Client: How can a nanobody grip a site that mixes greasy helical surfaces, scattered charges and a strand whose backbone needs hydrogen-bond partners? My target is a DNA-binding helix-turn-helix protein from the Terrabacteria group.

Target sequence: MDDLDRYIAEQMKDPAFREEHERTRLEFALTELLITARMEQDLTQKELAEKSGVRQSNISRIEKGQAVPSLVTLDKIAKALGKEVQVSFV

Starting nanobody: QVQLVESGGGLVQAGGTLKLSCAASGSTSSIIAMAWYRQAPGKQRELVASIIEDIIIVYADSVKGRFTISKDNAENTLYLRMNSLKPEDTAVYYCKALLLVRLRTYDYWGQGTQVTVSS

Consultant: Every structure and binding outcome here is computed, not measured. Numbering runs sequentially along each chain, with no antibody scheme. In the starting model, the binder's CDR2 loop and adjoining framework pair backbone to backbone with the target's G82 to S88 stretch. CDR1 and CDR3 meet the helix carrying target R25, F28, A29 and E32, and CDR3 also reaches target D2 and D5.

Client: That design is the first baseline. How do the binder substitutions Y59S and L98G affect the bound state?

Consultant: It is predicted to be destabilised, so the baseline stays. Binder Y59 lies against target Q86 and forms a backbone hydrogen bond with target E84, while binder L98 covers target A29 and E32. The variant cannot be placed reliably. Both substitutions remove packing surface, and either could be responsible.

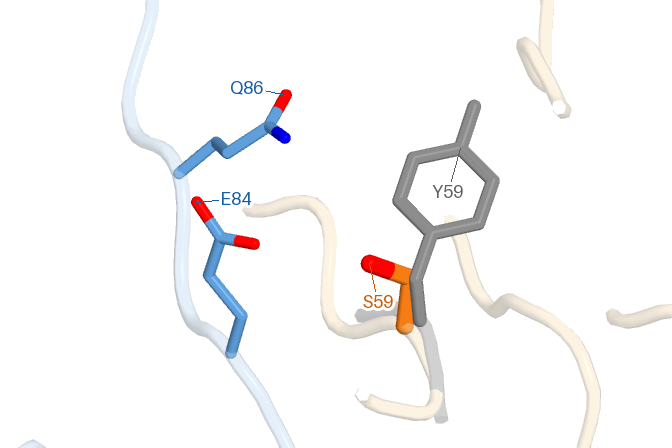
Y59S beside target E84 and Q86, with the old side chain gray, the new one orange and target residues blue. These views use one predicted model apiece and draw its polar contacts as dashes; the discussion ignores those that don't recur across predictions.

Client: Is the S29R and I31R variant predicted to strengthen or weaken binding?

Consultant: Predicted to weaken it. In CDR1, binder S29 grazes target R25, and binder I31 hydrogen-bonds to it through the backbone. No dependable pose emerges for the variant, but placing arginines beside a target arginine may cause repulsion.

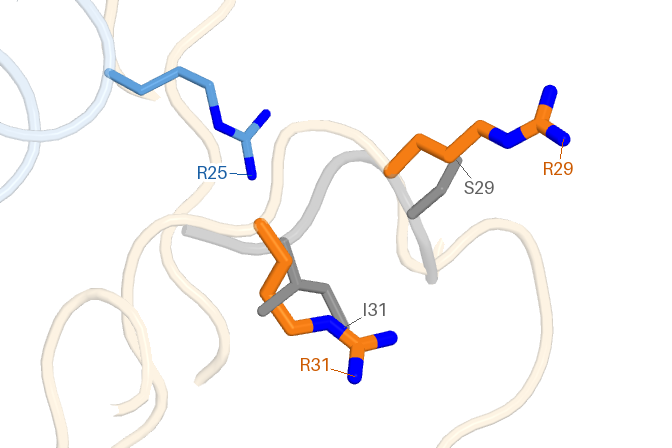
S29R and I31R near target R25, with the variant laid onto the earlier pose.

Client: Do I55L and R102L compromise binding relative to the baseline?

Consultant: No, they are a predicted improvement, and both carry forward. In CDR2, L55 keeps the backbone bond to target S88 and adds packing against target V87. In CDR3, position 102 trades a salt bridge with target D2 and contact with D5 for the target's nonpolar I8 and A9, while binder R104 gains a bridge to target D5. Better hydrophobic packing is a plausible cause, though the credit cannot be divided.

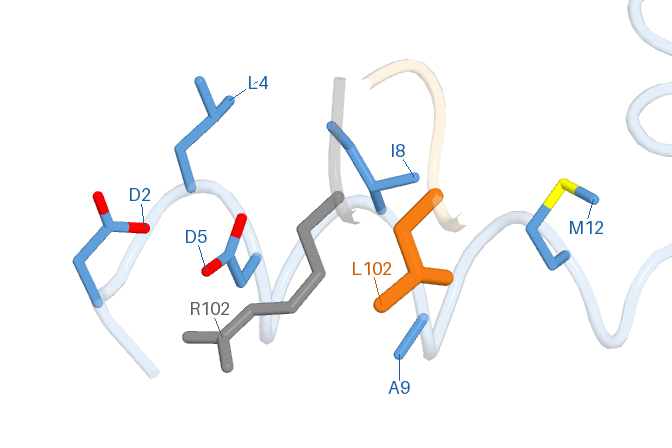
R102L among target D2, D5, I8 and A9.

Client: How would you characterise the impact of E53S with L55I?

Consultant: The modelled complex is greatly destabilised. Binder E53 rests against target R25 and L26 and pairs its charge with that arginine, which neutral serine cannot do. L55I restores the isomer that lacked packing on target V87. Both losses may matter, but the variant's pose is too uncertain to tell.

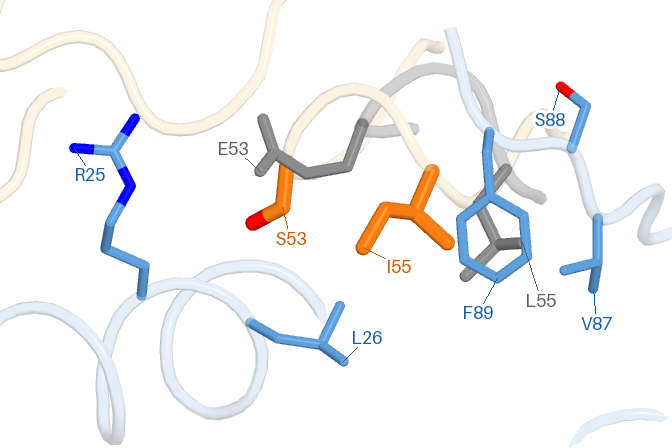
L55I and E53S with target R25, L26, V87, S88 and F89.

Client: Does L55I paired with L103Y strengthen or weaken binding?

Consultant: It is predicted to weaken it. Binder Y103 keeps leucine's contacts with target I8, H21 and F28 and adds target F17. Binder I55 keeps its backbone bond but loses target V87. That loss may outweigh the added contact, or the tyrosine may carry its own cost.

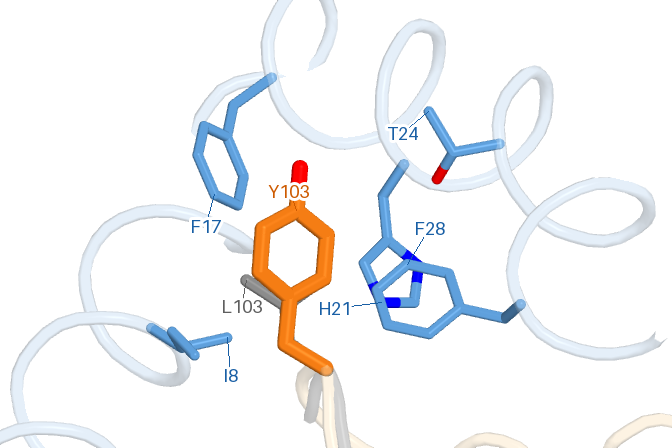
L103Y among target I8, F17, H21 and F28.

Client: Does L102Y compromise binding?

Consultant: No, its predicted binding about matches the baseline, which keeps L102. Leucine touches target I8 and A9, and tyrosine only I8. This patch seems to accept an aromatic ring without rewarding it.

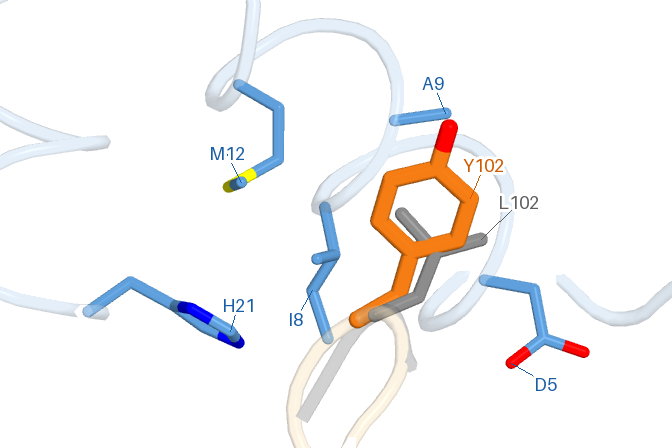
L102Y near target I8, A9 and M12.

Client: What do I32Y and I52A do to the bound state?

Consultant: They destabilise it severely in the prediction. Binder I32 nestles among target R25, F28 and A29, and binder I52 meets target L33. The variant has no trustworthy pose. Tyrosine may crowd the helix, alanine may leave a gap, or both.

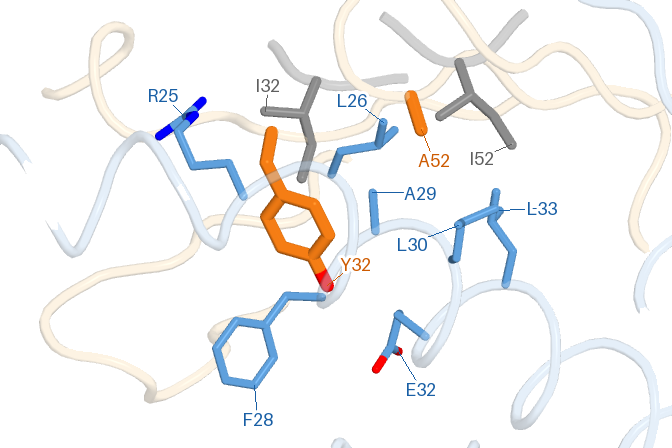
I32Y and I52A facing target R25, F28, A29 and L33.

Client: Should I expect stronger or weaker binding from I57T with R104K?

Consultant: Expect weaker. Binder I57 forms a backbone hydrogen bond with target Q86, and binder R104 makes salt bridges with target D2 and D5. Neither replacement holds a steady contact, although lysine keeps the charge. Binder I52, E53 and I56 also lose their packing on target L33, L26 and L30 respectively, suggesting a wider shift.

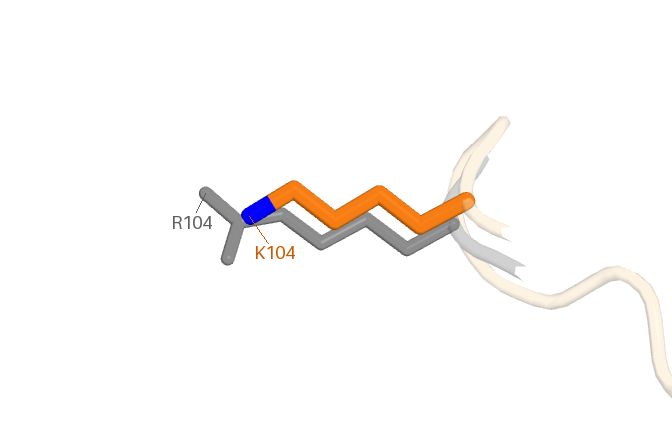
R104K with the old binder laid onto the new pose and no target residue close enough to draw.

Client: Does I57F compromise binding relative to the baseline?

Consultant: No, predicted binding improves, and F57 joins the baseline. It preserves the backbone bond to target Q86 and adds packing against target S88, although binder L102 loses target A9. This round isolates one substitution, and the likely benefit is a broad ring covering more of the paired strand.

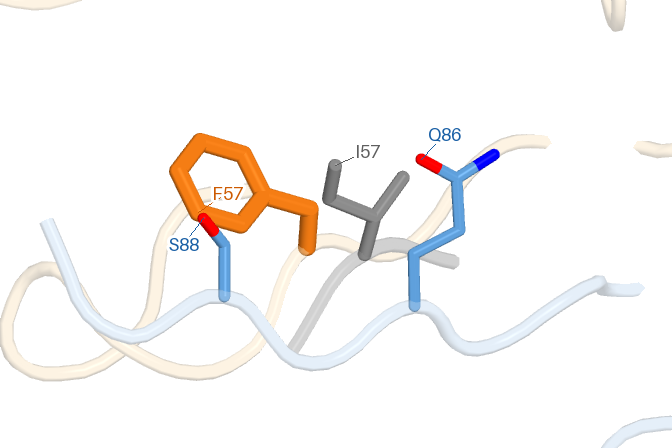
I57F beside target Q86 and S88.

Client: How would you characterise F57N with V101F?

Consultant: The computed bound state is greatly destabilised, with no reliable pose. Asparagine removes the ring that lies on target S88 and is generally less suited to strands. Binder V101 has no steady target contact, but extra bulk there could disturb CDR3.

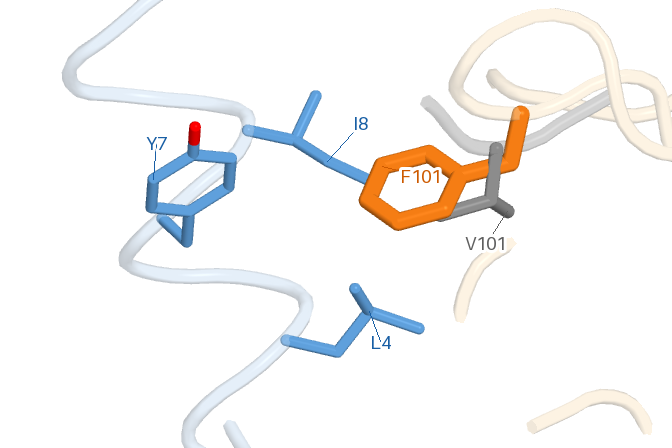
V101F near target L4, Y7 and I8, with the variant laid onto the earlier pose.

Client: Is L55Y predicted to strengthen or weaken binding?

Consultant: To weaken it greatly. In this baseline, binder L55 fits against target V87 and F89 while its backbone bonds to target S88. The variant finds no convincing placement. Tyrosine's rigid ring and polar hydroxyl probably suit this nonpolar space poorly.

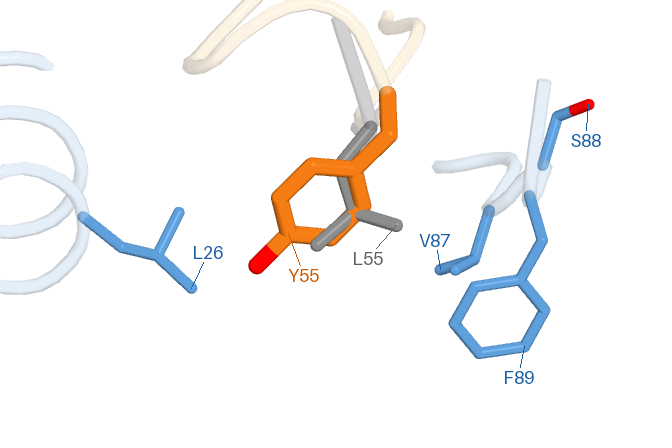
L55Y near target L26, V87, S88 and F89, with the variant laid onto the earlier pose.

Client: Do L98T and T105S compromise binding?

Consultant: Yes, they are predicted to. Binder L98 packs against target A29 and E32, while binder T105 touches target F28 and E32 and hydrogen-bonds to the latter. Both smaller replacements merely brush target E32. Serine retains a hydroxyl, but in this pairing that does not preserve the bond.

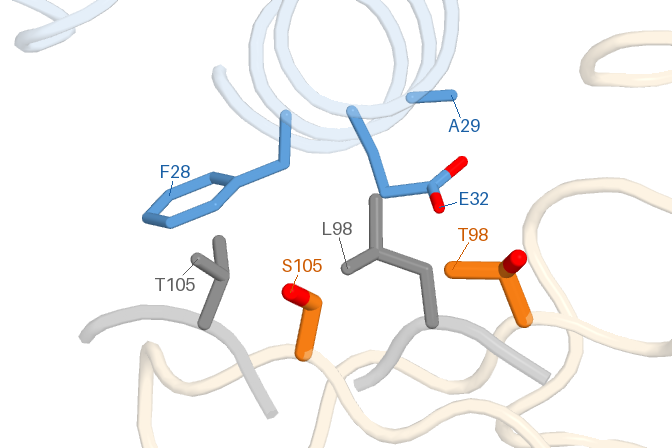
T105S and L98T beside target F28, A29 and E32.

Client: What is the impact of S29G with L55Y on the bound state?

Consultant: It is predicted to be greatly destabilised, and the pose is uncertain. Binder S29 now has a backbone hydrogen bond to target R25, which flexible glycine might loosen. However, replacing the leucine beside target V87 and F89 with tyrosine is already very costly alone, so this says little about glycine.

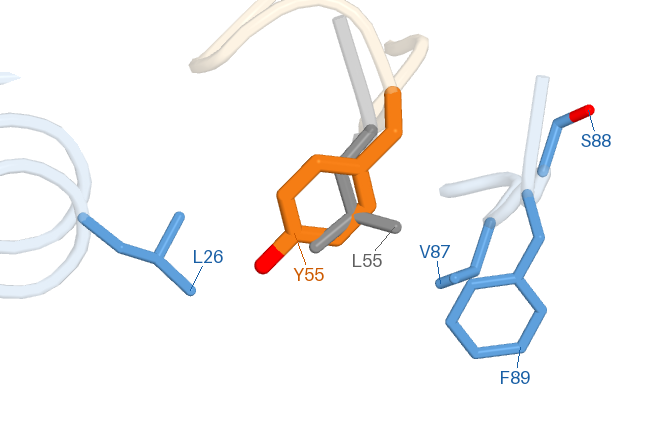
L55Y by target L26, V87, S88 and F89, with this variant laid onto the earlier pose.

Client: Do K96R and L98Q strengthen or weaken binding?

Consultant: They weaken predicted binding sharply. Binder K96 only skims target T36, whereas R96 forms a salt bridge with target E32. Binder Q98 still touches that glutamate but loses target A29, and binder S29 loses its bond to target R25. The new charge pair apparently fails to offset the other changes.

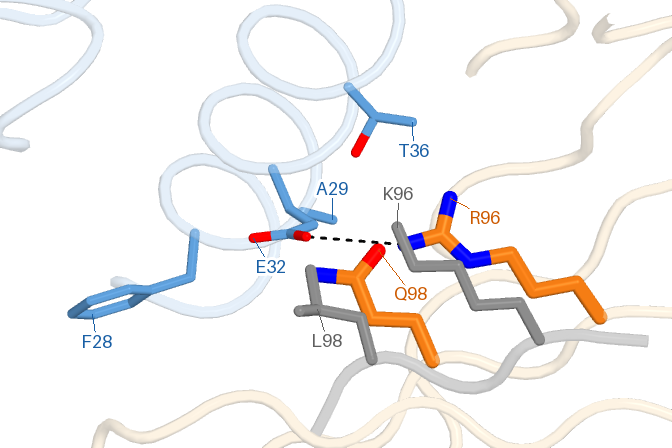
L98Q and K96R with target F28, A29, E32 and T36.

Client: Do A33S and I52Q compromise binding relative to the baseline?

Consultant: No, they improve it in the prediction, and both are kept. Binder position 52 moves its packing from target L33 to A29, which binder S33 now lightly touches, whereas the alanine had no steady contact. Binder L98 loses target A29, but binder I56 gains target V87 and binder F57 gains packing on target Q86. The pair may seat CDR2 better along the strand.

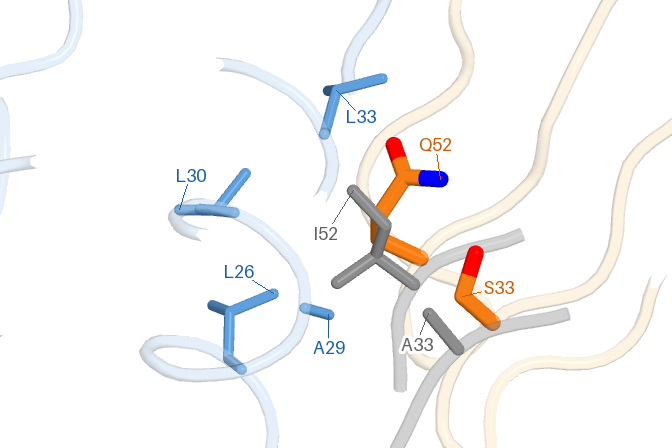
I52Q and A33S facing target L26, A29, L30 and L33.

Client: How would you characterise the impact of E53L with T105L?

Consultant: The modelled bound state is greatly destabilised. Binder position 53 leaves target R25 and L26 for F28, giving up its salt bridge. Binder position 105 leaves target F28 and E32 for D3 and Y7. CDR1's backbone bonds to target R25 disappear, as does binder I56's contact with target V87. Removing these polar partners seems to let the binder slip into a different arrangement.

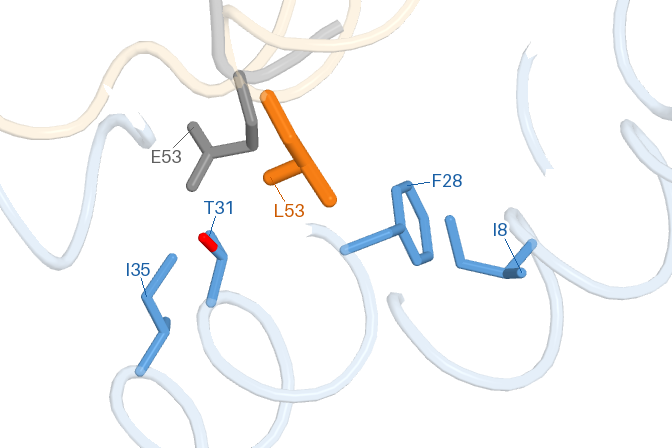
E53L near target I8, F28, T31 and I35, with the old binder laid onto the new pose.

Client: Is L55F with L102R predicted to strengthen or weaken binding?

Consultant: Predicted to weaken it greatly. Binder F55 retains the backbone bond to target S88 but exchanges target V87 and F89 for L26, and binder I56 also loses target V87. Binder R102 touches target L4 instead of I8 and A9. Alongside L55Y, this suggests rings fit position 55 poorly, though the arginine may share the blame.

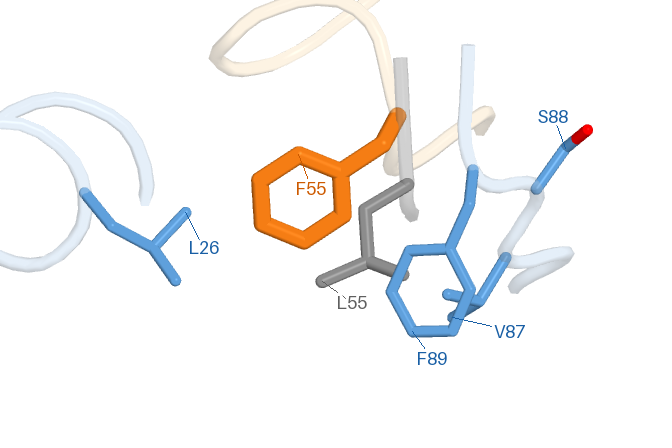
L55F among target L26, V87, S88 and F89.

Client: Does R104N compromise binding?

Consultant: No, computed binding is about the same, and the baseline keeps R104. Asparagine gives up the salt bridges to target D2 and D5 and has no steady contact. Meanwhile, binder L102 gains a backbone hydrogen bond to target H21, and binder L103 reaches target F17. Either the bridges contribute little or these contacts compensate.

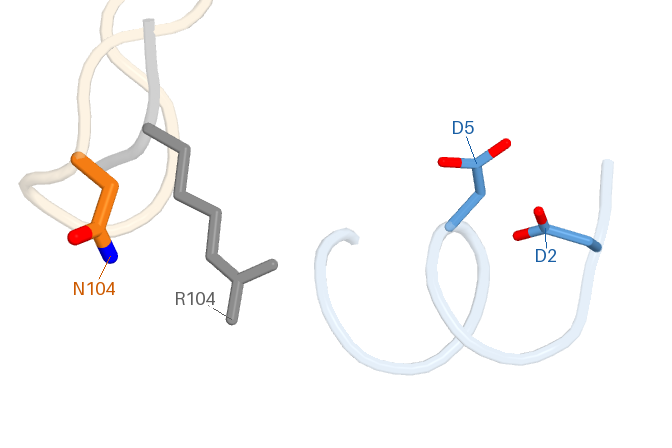
R104N near target D2 and D5.

Client: What does Q52V do to the bound state?

Consultant: It is predicted to destabilise it. Binder Q52 packs against target A29, while valine only grazes target L26, A29, L30 and L33. Packing also disappears between binder I56 and target V87, and between binder F57 and target Q86. Those contacts arrived with A33S and I52Q, which suggests glutamine's reach helps position CDR2 despite its nonpolar neighbours.

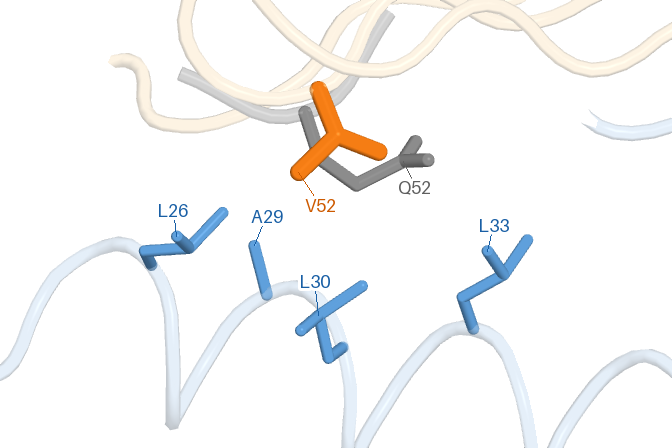
Q52V facing target L26, A29, L30 and L33.

Client: Which design comes out best overall?

Consultant: The one carrying A33S, I52Q, I55L, I57F and R102L. Its predicted binding is far better than the start's, and its interface is modelled with confidence.

Final sequence: QVQLVESGGGLVQAGGTLKLSCAASGSTSSIISMAWYRQAPGKQRELVASIQEDLIFVYADSVKGRFTISKDNAENTLYLRMNSLKPEDTAVYYCKALLLVLLRTYDYWGQGTQVTVSS

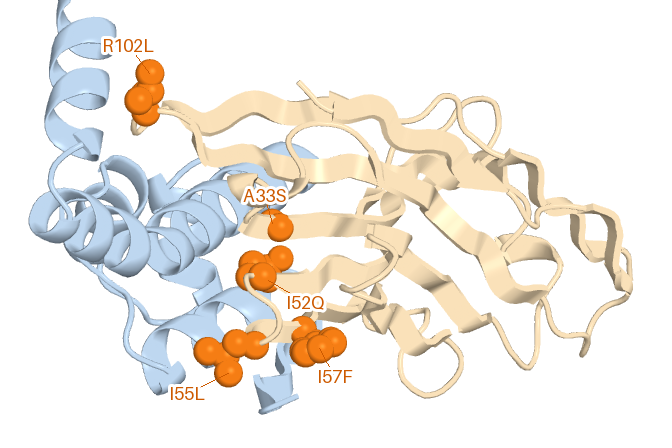
The whole final complex, with the target pale blue, the binder pale orange and side chains that differ from the start as orange spheres.

Client: So what does this target want from a binder?

Consultant: Along the strand, the predictions favor backbone pairing from binder positions 55, 57, 59 and 61, supported by well-fitted side chains. That means leucine at 55 against target V87 and F89, phenylalanine at 57 over target Q86 and S88, and nearby glutamine at 52 against target A29. Single substitutions support those choices and argue against tyrosine at 55 or valine at 52.

On the helices, the predictions favor keeping acidic binder E53 opposite target R25, hydrogen-bonding binder T105 opposite target E32, and aliphatic binder I32 and L98, though that evidence comes from paired substitutions. Binder position 102 accepts leucine or tyrosine against target I8, and 104 can do without its charge. The paired rounds also caution against arginines near target R25, small polar residues at binder 57, and trading an established fit for a new salt bridge.